Engineer: Which surface of the target does this minibinder cover? The target is a KTSC domain-containing protein from the Klebsiella/Raoultella group, and the binder has 89 residues.

Target: MDHQPVKSSRIASIAYDEASGILEIRFHDATTLRYEKVPERIYRLFLQVVSKGRFYDGVIKGKFTEHRGSSR

Starting design: QNSKEGEKAFKRVEAIILKYSTVTKKKIENMVDVIAGDVKEGASYAKLKEVILLFFSDKDLKRLQKYFSIEELTDSVIFKAKEVLKASQ

Modelled complex:
Amino acid sequence: MDHQPVKSSRIASIAYDEASGILEIRFHDATTLRYEKVPERIYRLFLQVVSKGRFYDGVIKGKFTEHRGSSR
Amino acid sequence: QNSKEGEKAFKRVEAIILKYSTVTKKKIENMVDVIAGDVKEGASYAKLKEVILLFFSDKDLKRLQKYFSIEELTDSVIFKAKEVLKASQ
Repeated sequence: MDHQPVKSSRIASIAYDEASGILEIRFHDATTLRYEKVPERIYRLFLQVVSKGRFYDGVIKGKFTEHRGSSR
Repeated sequence: QNSKEGEKAFKRVEAIILKYSTVTKKKIENMVDVIAGDVKEGASYAKLKEVILLFFSDKDLKRLQKYFSIEELTDSVIFKAKEVLKASQ
């Protein structure tokens, strides 16, 4: 998946696959998490918000099925 | 303009969210902080509303709308976000 770098103290980059609805988040601590069935609208707004870590905690974390990613 | 009215409106909305939804105080604080950042960057009312609604499930929103409109929710959160921005200056 093609990751976009973002400005955040916690999140390093974000990737989204529209066909599968998979959102992948790479954190600065090298953790990669993958979320299933994420609407594209949530991805687009995630890219646009200033406080990405707080958006993640409030909108994404715990709302979608989470898997640990192995993205490189 | 009416800072006392805005504070009263936000406290009412917050109390209702805490009583009638799964949303926690911490999640409300996260939402306010996200909106404050976007207000500072000049985001439109429509974008702010869209982002606010993402913090709630559809089921919670339907339940909450028995007590306040989406516009009341949106306006109160934006008011609180602006207050947070003033306090940080």

Analyst: The binder's helices 2 and 3 cover a largely hydrophobic patch of helices and an adjoining loop, edged by positive charges. All structures and binding effects here are computed rather than measured.

Engineer: Each round edits the reference, the best binder so far. What does K27M in helix 2 do?

Analyst: Computed binding goes up, and this becomes the reference. Lysine lies against target G58 and hydrogen-bonds to its backbone, whereas methionine only grazes target G58 and K63. Binder K47 gains a hydrogen bond to the backbone of target Q48, so the benefit may be indirect.

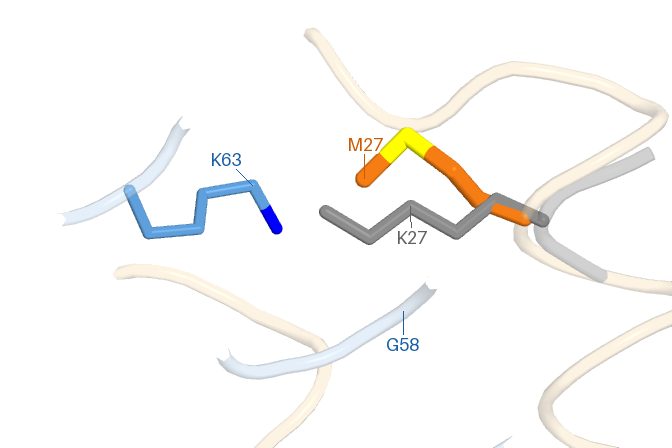
K27M near target G58 and K63, with the old side chain gray, the new one orange and target residues blue. Dashes in these pictures mark polar contacts in a single prediction; the text counts only contacts that most of the models share.

Engineer: And S88A, in helix 5?

Analyst: Predicted binding is about the same, so the reference stays. Neither serine nor alanine keeps any lasting contact with the target.

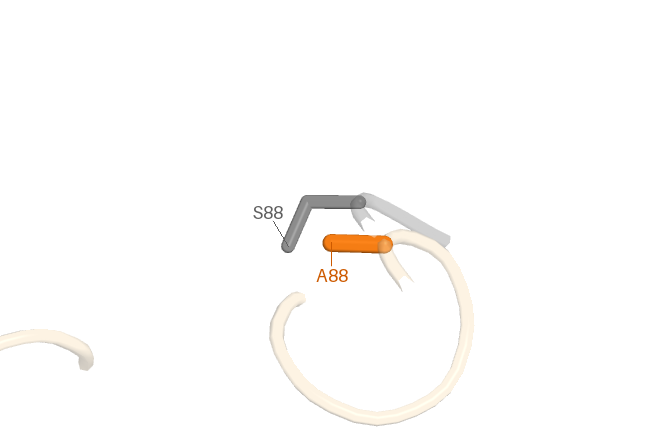
S88A, with no target residue close enough to draw.

Engineer: What about V34T with D38V, both in helix 2?

Analyst: The modelled interaction gets much weaker, with no reliable placement of the binder. In the reference, V34 nestles against target V49, R54 and F55, while binder D38 touches target V49 and hydrogen-bonds to the backbone of target V50. Threonine brings a hydroxyl into greasy surroundings, and valine's side chain cannot hydrogen-bond. Either could be responsible.

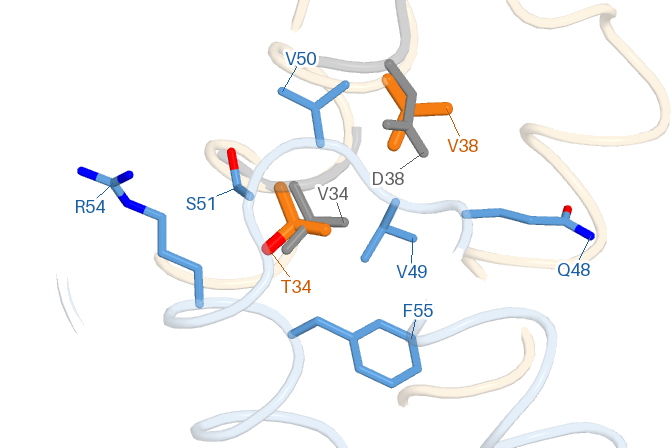
V34T and D38V overlaid on the reference pose, near target V49, V50, R54 and F55.

Engineer: How does D33A in helix 2 fare with F55L in helix 3?

Analyst: The pair is expected to hurt badly, and the binding arrangement becomes uncertain. Alanine cannot keep D33's salt bridge to target R54, and leucine replaces the ring that covers target G58 and V59. This round cannot separate those costs.

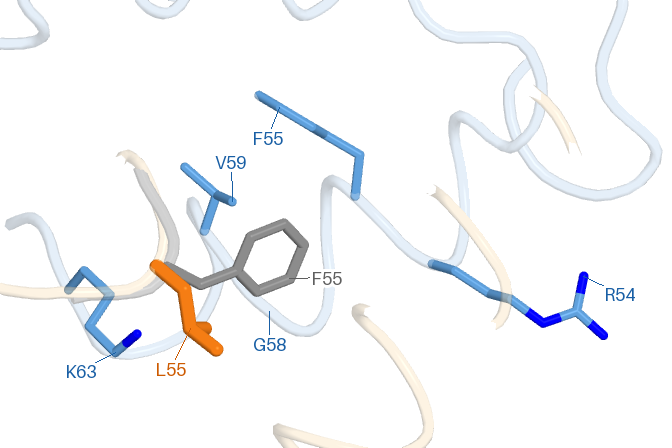
F55L overlaid on the reference pose, near target F55, G58 and V59.

Engineer: Suppose helix 2 takes N30Y and D38E?

Analyst: Computed binding goes down sharply, leaving no dependable pose. Binder N30 only brushes target R54, D57 and G58, and tyrosine may be too bulky there. Glutamate keeps D38's charge but lengthens the side chain that meets target V50. The pair alone cannot say which matters.

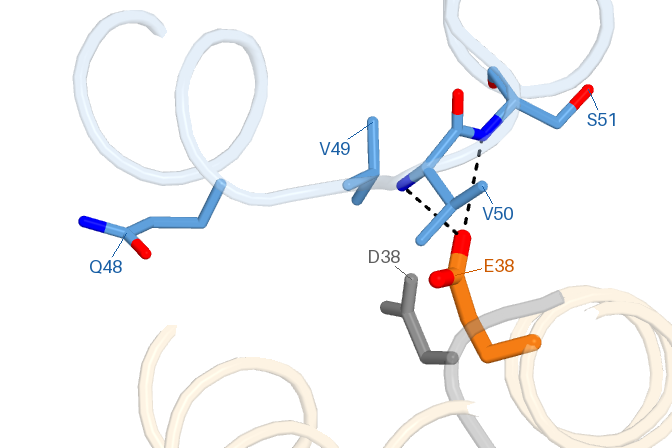
D38E beside target Q48, V49, V50 and S51.

Engineer: What happens with D38N plus V51D, the latter in helix 3?

Analyst: The modelled interaction gets far weaker, and no clear pose emerges. Binder V51 sits against target V49 and F55, where burying a charge would probably be costly. Asparagine also alters the group bonded to target V50, so both edits are suspects.

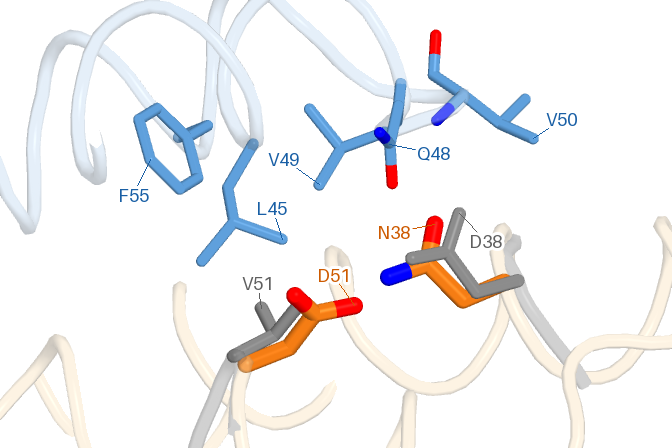
V51D and D38N overlaid on the reference pose, near target L45, V49, V50 and F55.

Engineer: And N30A with E41Y, along helix 2?

Analyst: Together they are expected to hurt greatly, with the binder's position unresolved. Alanine trims a side chain that makes little contact, while tyrosine puts a neutral ring where binder E41 rests on target V50. Disturbing that contact is a plausible cause, though it isn't isolated.

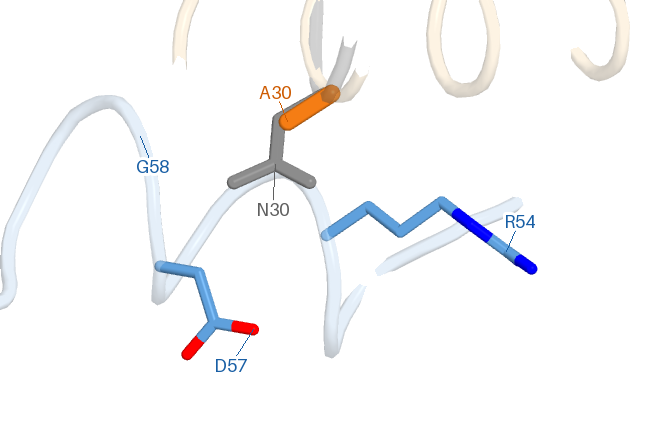
N30A overlaid on the reference pose, near target R54, D57 and G58.

Engineer: What does L54F do in helix 3?

Analyst: Computed binding goes down steeply, and no pose is trustworthy. Leucine fits among target I42, L45, F55 and V59. Phenylalanine is also hydrophobic, so the likely problem is fitting a larger, rigid ring into that space.

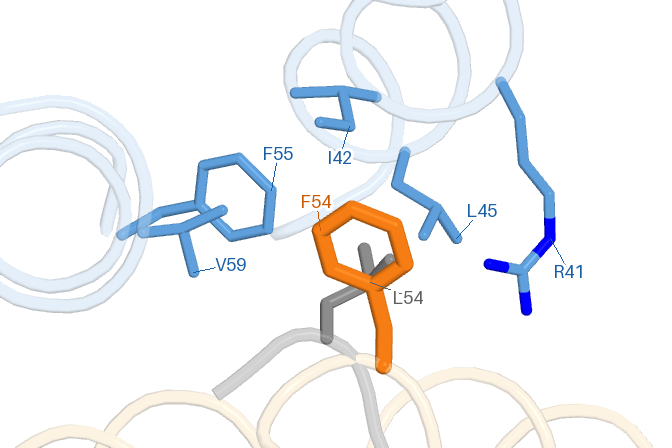
L54F among target R41, I42, L45, F55 and V59.

Engineer: How about D38N by itself?

Analyst: It makes the modelled interaction much weaker, again without a settled pose. Asparagine is nearly aspartate's size but neutral, which suggests that the backbone at target V50 prefers a charged hydrogen-bond acceptor. This edit could account for the earlier loss with V51D, whose own effect remains unknown.

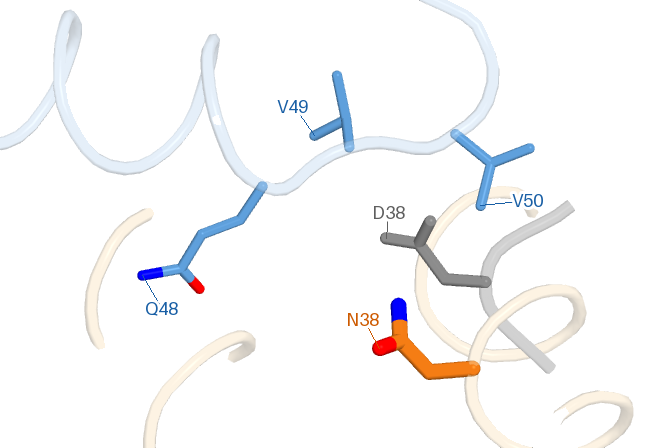
D38N beside target Q48, V49 and V50.

Engineer: And E41D?

Analyst: That is expected to hurt a great deal, and the new contacts cannot be read reliably. Aspartate keeps the charge but is one carbon shorter, so the binder may need glutamate's reach to rest on target V50.

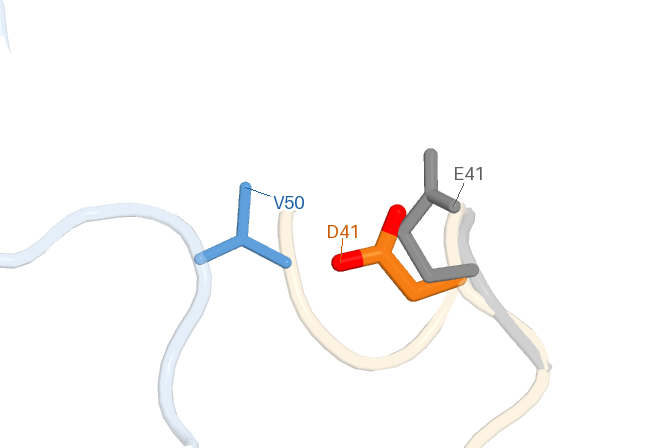
E41D overlaid on the reference pose, beside target V50.

Engineer: What comes of D38L?

Analyst: Computed binding goes down, so the reference still carries only K27M. Leucine keeps contact with target V49 but loses the backbone hydrogen bond, and binder E41 comes off target V50. Binder N30 now leans on target R54. Binder K47 trades its packing and backbone bond at target Q48 for another hydrogen bond to that residue and contact with target L45. These gains apparently fall short of compensating.

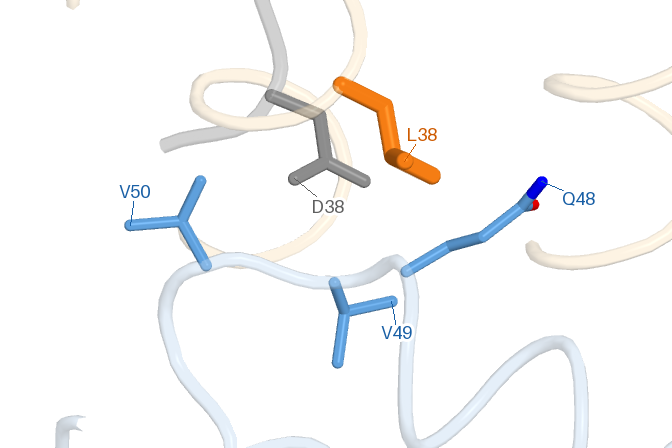
D38L beside target Q48, V49 and V50.

Engineer: How does L54A fare?

Analyst: The modelled interaction gets stronger, making this the new reference. Alanine gives up target I42 and L45 but still touches target F55 and V59, and the binder's F55 now meets the target's F55. A smaller side chain may let those rings settle together, which also fits the poor result with L54F.

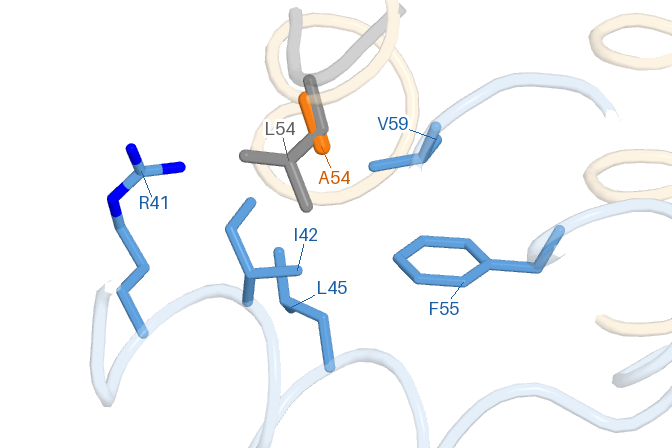
L54A among target R41, I42, L45, F55 and V59.

Engineer: What about M27Q in helix 2 with K47Q in helix 3?

Analyst: Computed binding holds about level, and neither edit is kept. Binder Q27 skims target G58 and K63, where methionine skims only the latter, and binder Q47 lies against target Q48 as lysine does. Both sites seem tolerant, unless the effects cancel.

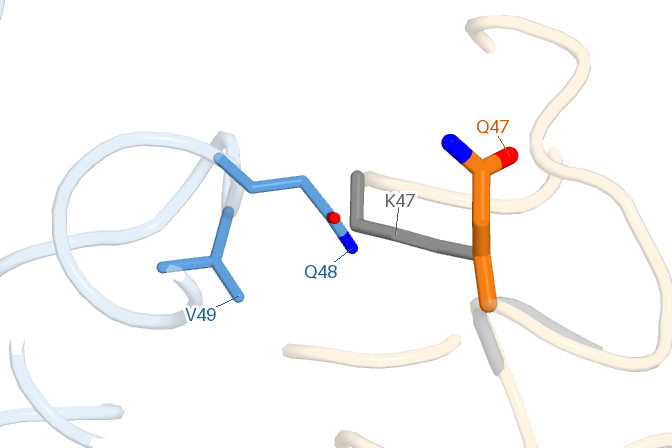
K47Q beside target Q48 and V49.

Engineer: And D38M?

Analyst: It is expected to hurt severely. Methionine loses the hydrogen bond to target V50 and scarcely reaches target V49. Binder K47 gains a hydrogen bond to target Q48 but also approaches target R44, and repulsion between those positive charges may add to the loss.

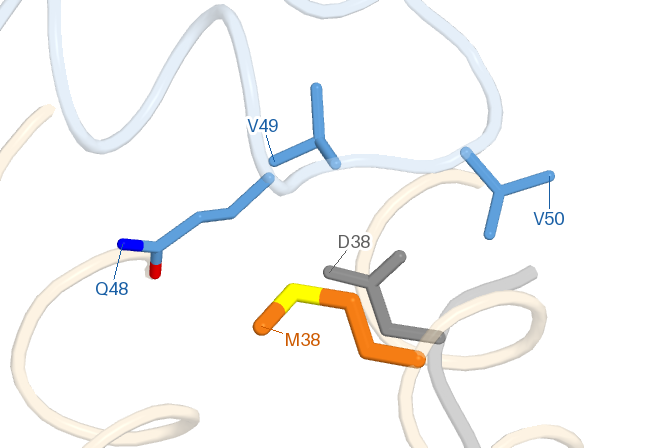
D38M beside target Q48, V49 and V50.

Engineer: What does V34R do?

Analyst: Computed binding goes far down, with no credible placement. Valine fits compactly against target V49, R54 and F55. Arginine probably crowds that spot while bringing a positive charge close to target R54.

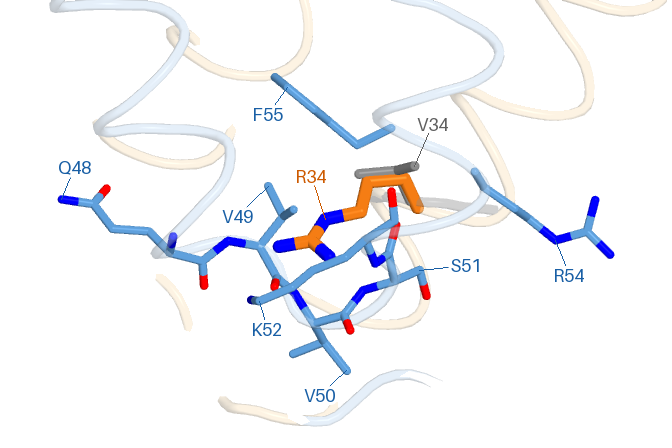
V34R overlaid on the reference pose, near target V49, R54 and F55.

Engineer: How about N30E with F55M?

Analyst: The modelled interaction gets much weaker, and the pose is uncertain. In this reference, binder N30 hydrogen-bonds to target R54, and binder F55 covers target F55, G58 and V59. Both rounds that replace this ring fare badly, hinting that it matters, but each includes a second edit.

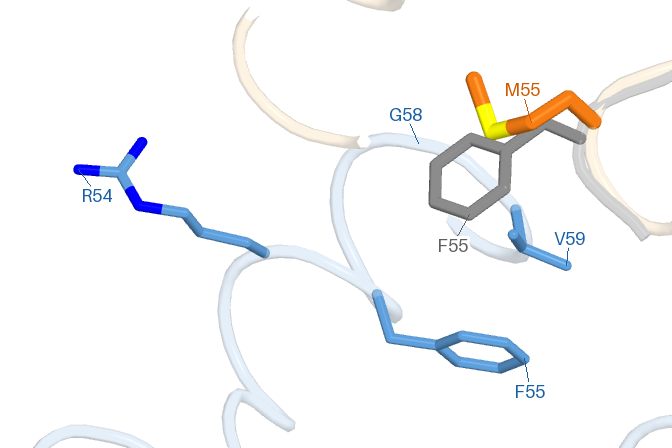
F55M overlaid on the reference pose, near target R54, F55, G58 and V59.

Engineer: And N30A with D38E?

Analyst: This pair is expected to help, and both edits enter the reference. Alanine rests against target R54 in place of asparagine's hydrogen bond. Glutamate preserves the contact with target V49 and the bond to the backbone of target V50. Binder M27 also settles against target K63, while binder V51 loses target F55.

Neither edit can take the credit alone. Each appears in an earlier losing pair, which casts suspicion on the partners there, N30Y and E41Y, although those rounds also lack L54A.

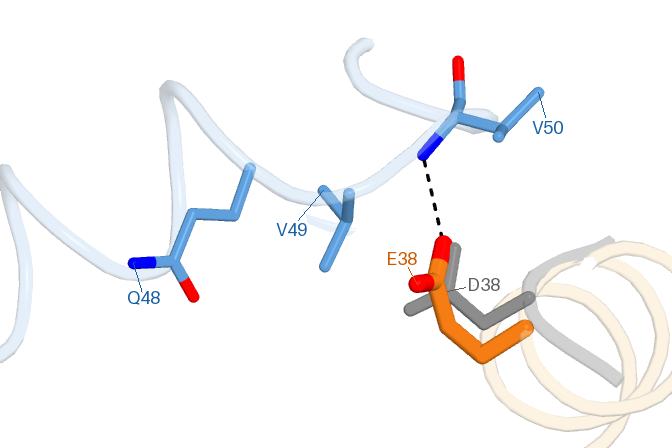
D38E beside target Q48, V49 and V50.

Engineer: Which design is best overall?

Analyst: The one carrying K27M, N30A, D38E and L54A. Its predicted binding is far better than the starting design's, and its interface is modelled with confidence.

Final design: QNSKEGEKAFKRVEAIILKYSTVTKKMIEAMVDVIAGEVKEGASYAKLKEVILAFFSDKDLKRLQKYFSIEELTDSVIFKAKEVLKASQ

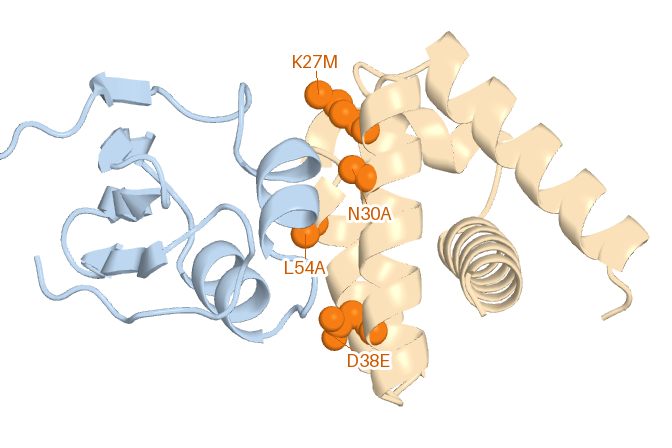
The final complex, with the target pale blue, the binder pale orange and side chains that differ from the start as orange spheres.

Engineer: So what does this target want from a binder?

Analyst: The predictions favor a compact hydrophobic center, with binder V34, V51, A54 and F55 covering target V49, F55, G58 and V59. Binder position 54 does best small. At binder position 38, they favor aspartate or glutamate bonded to the backbone of target V50, with binder E41 reaching that same residue.

Around the rim, binder D33 and E50 form salt bridges with target R54 and R44 respectively, though neither is tested alone. Alanine suits binder position 30 alongside E38, and positions 27 and 47 appear to allow some variety.

The predictions argue against a neutral residue at binder position 38, a shorter acid at 41, arginine at 34 and a large ring at 54. On the weaker evidence of paired edits, they also discourage tyrosine at 30 or 41 and giving up the binder's aromatic ring at 55.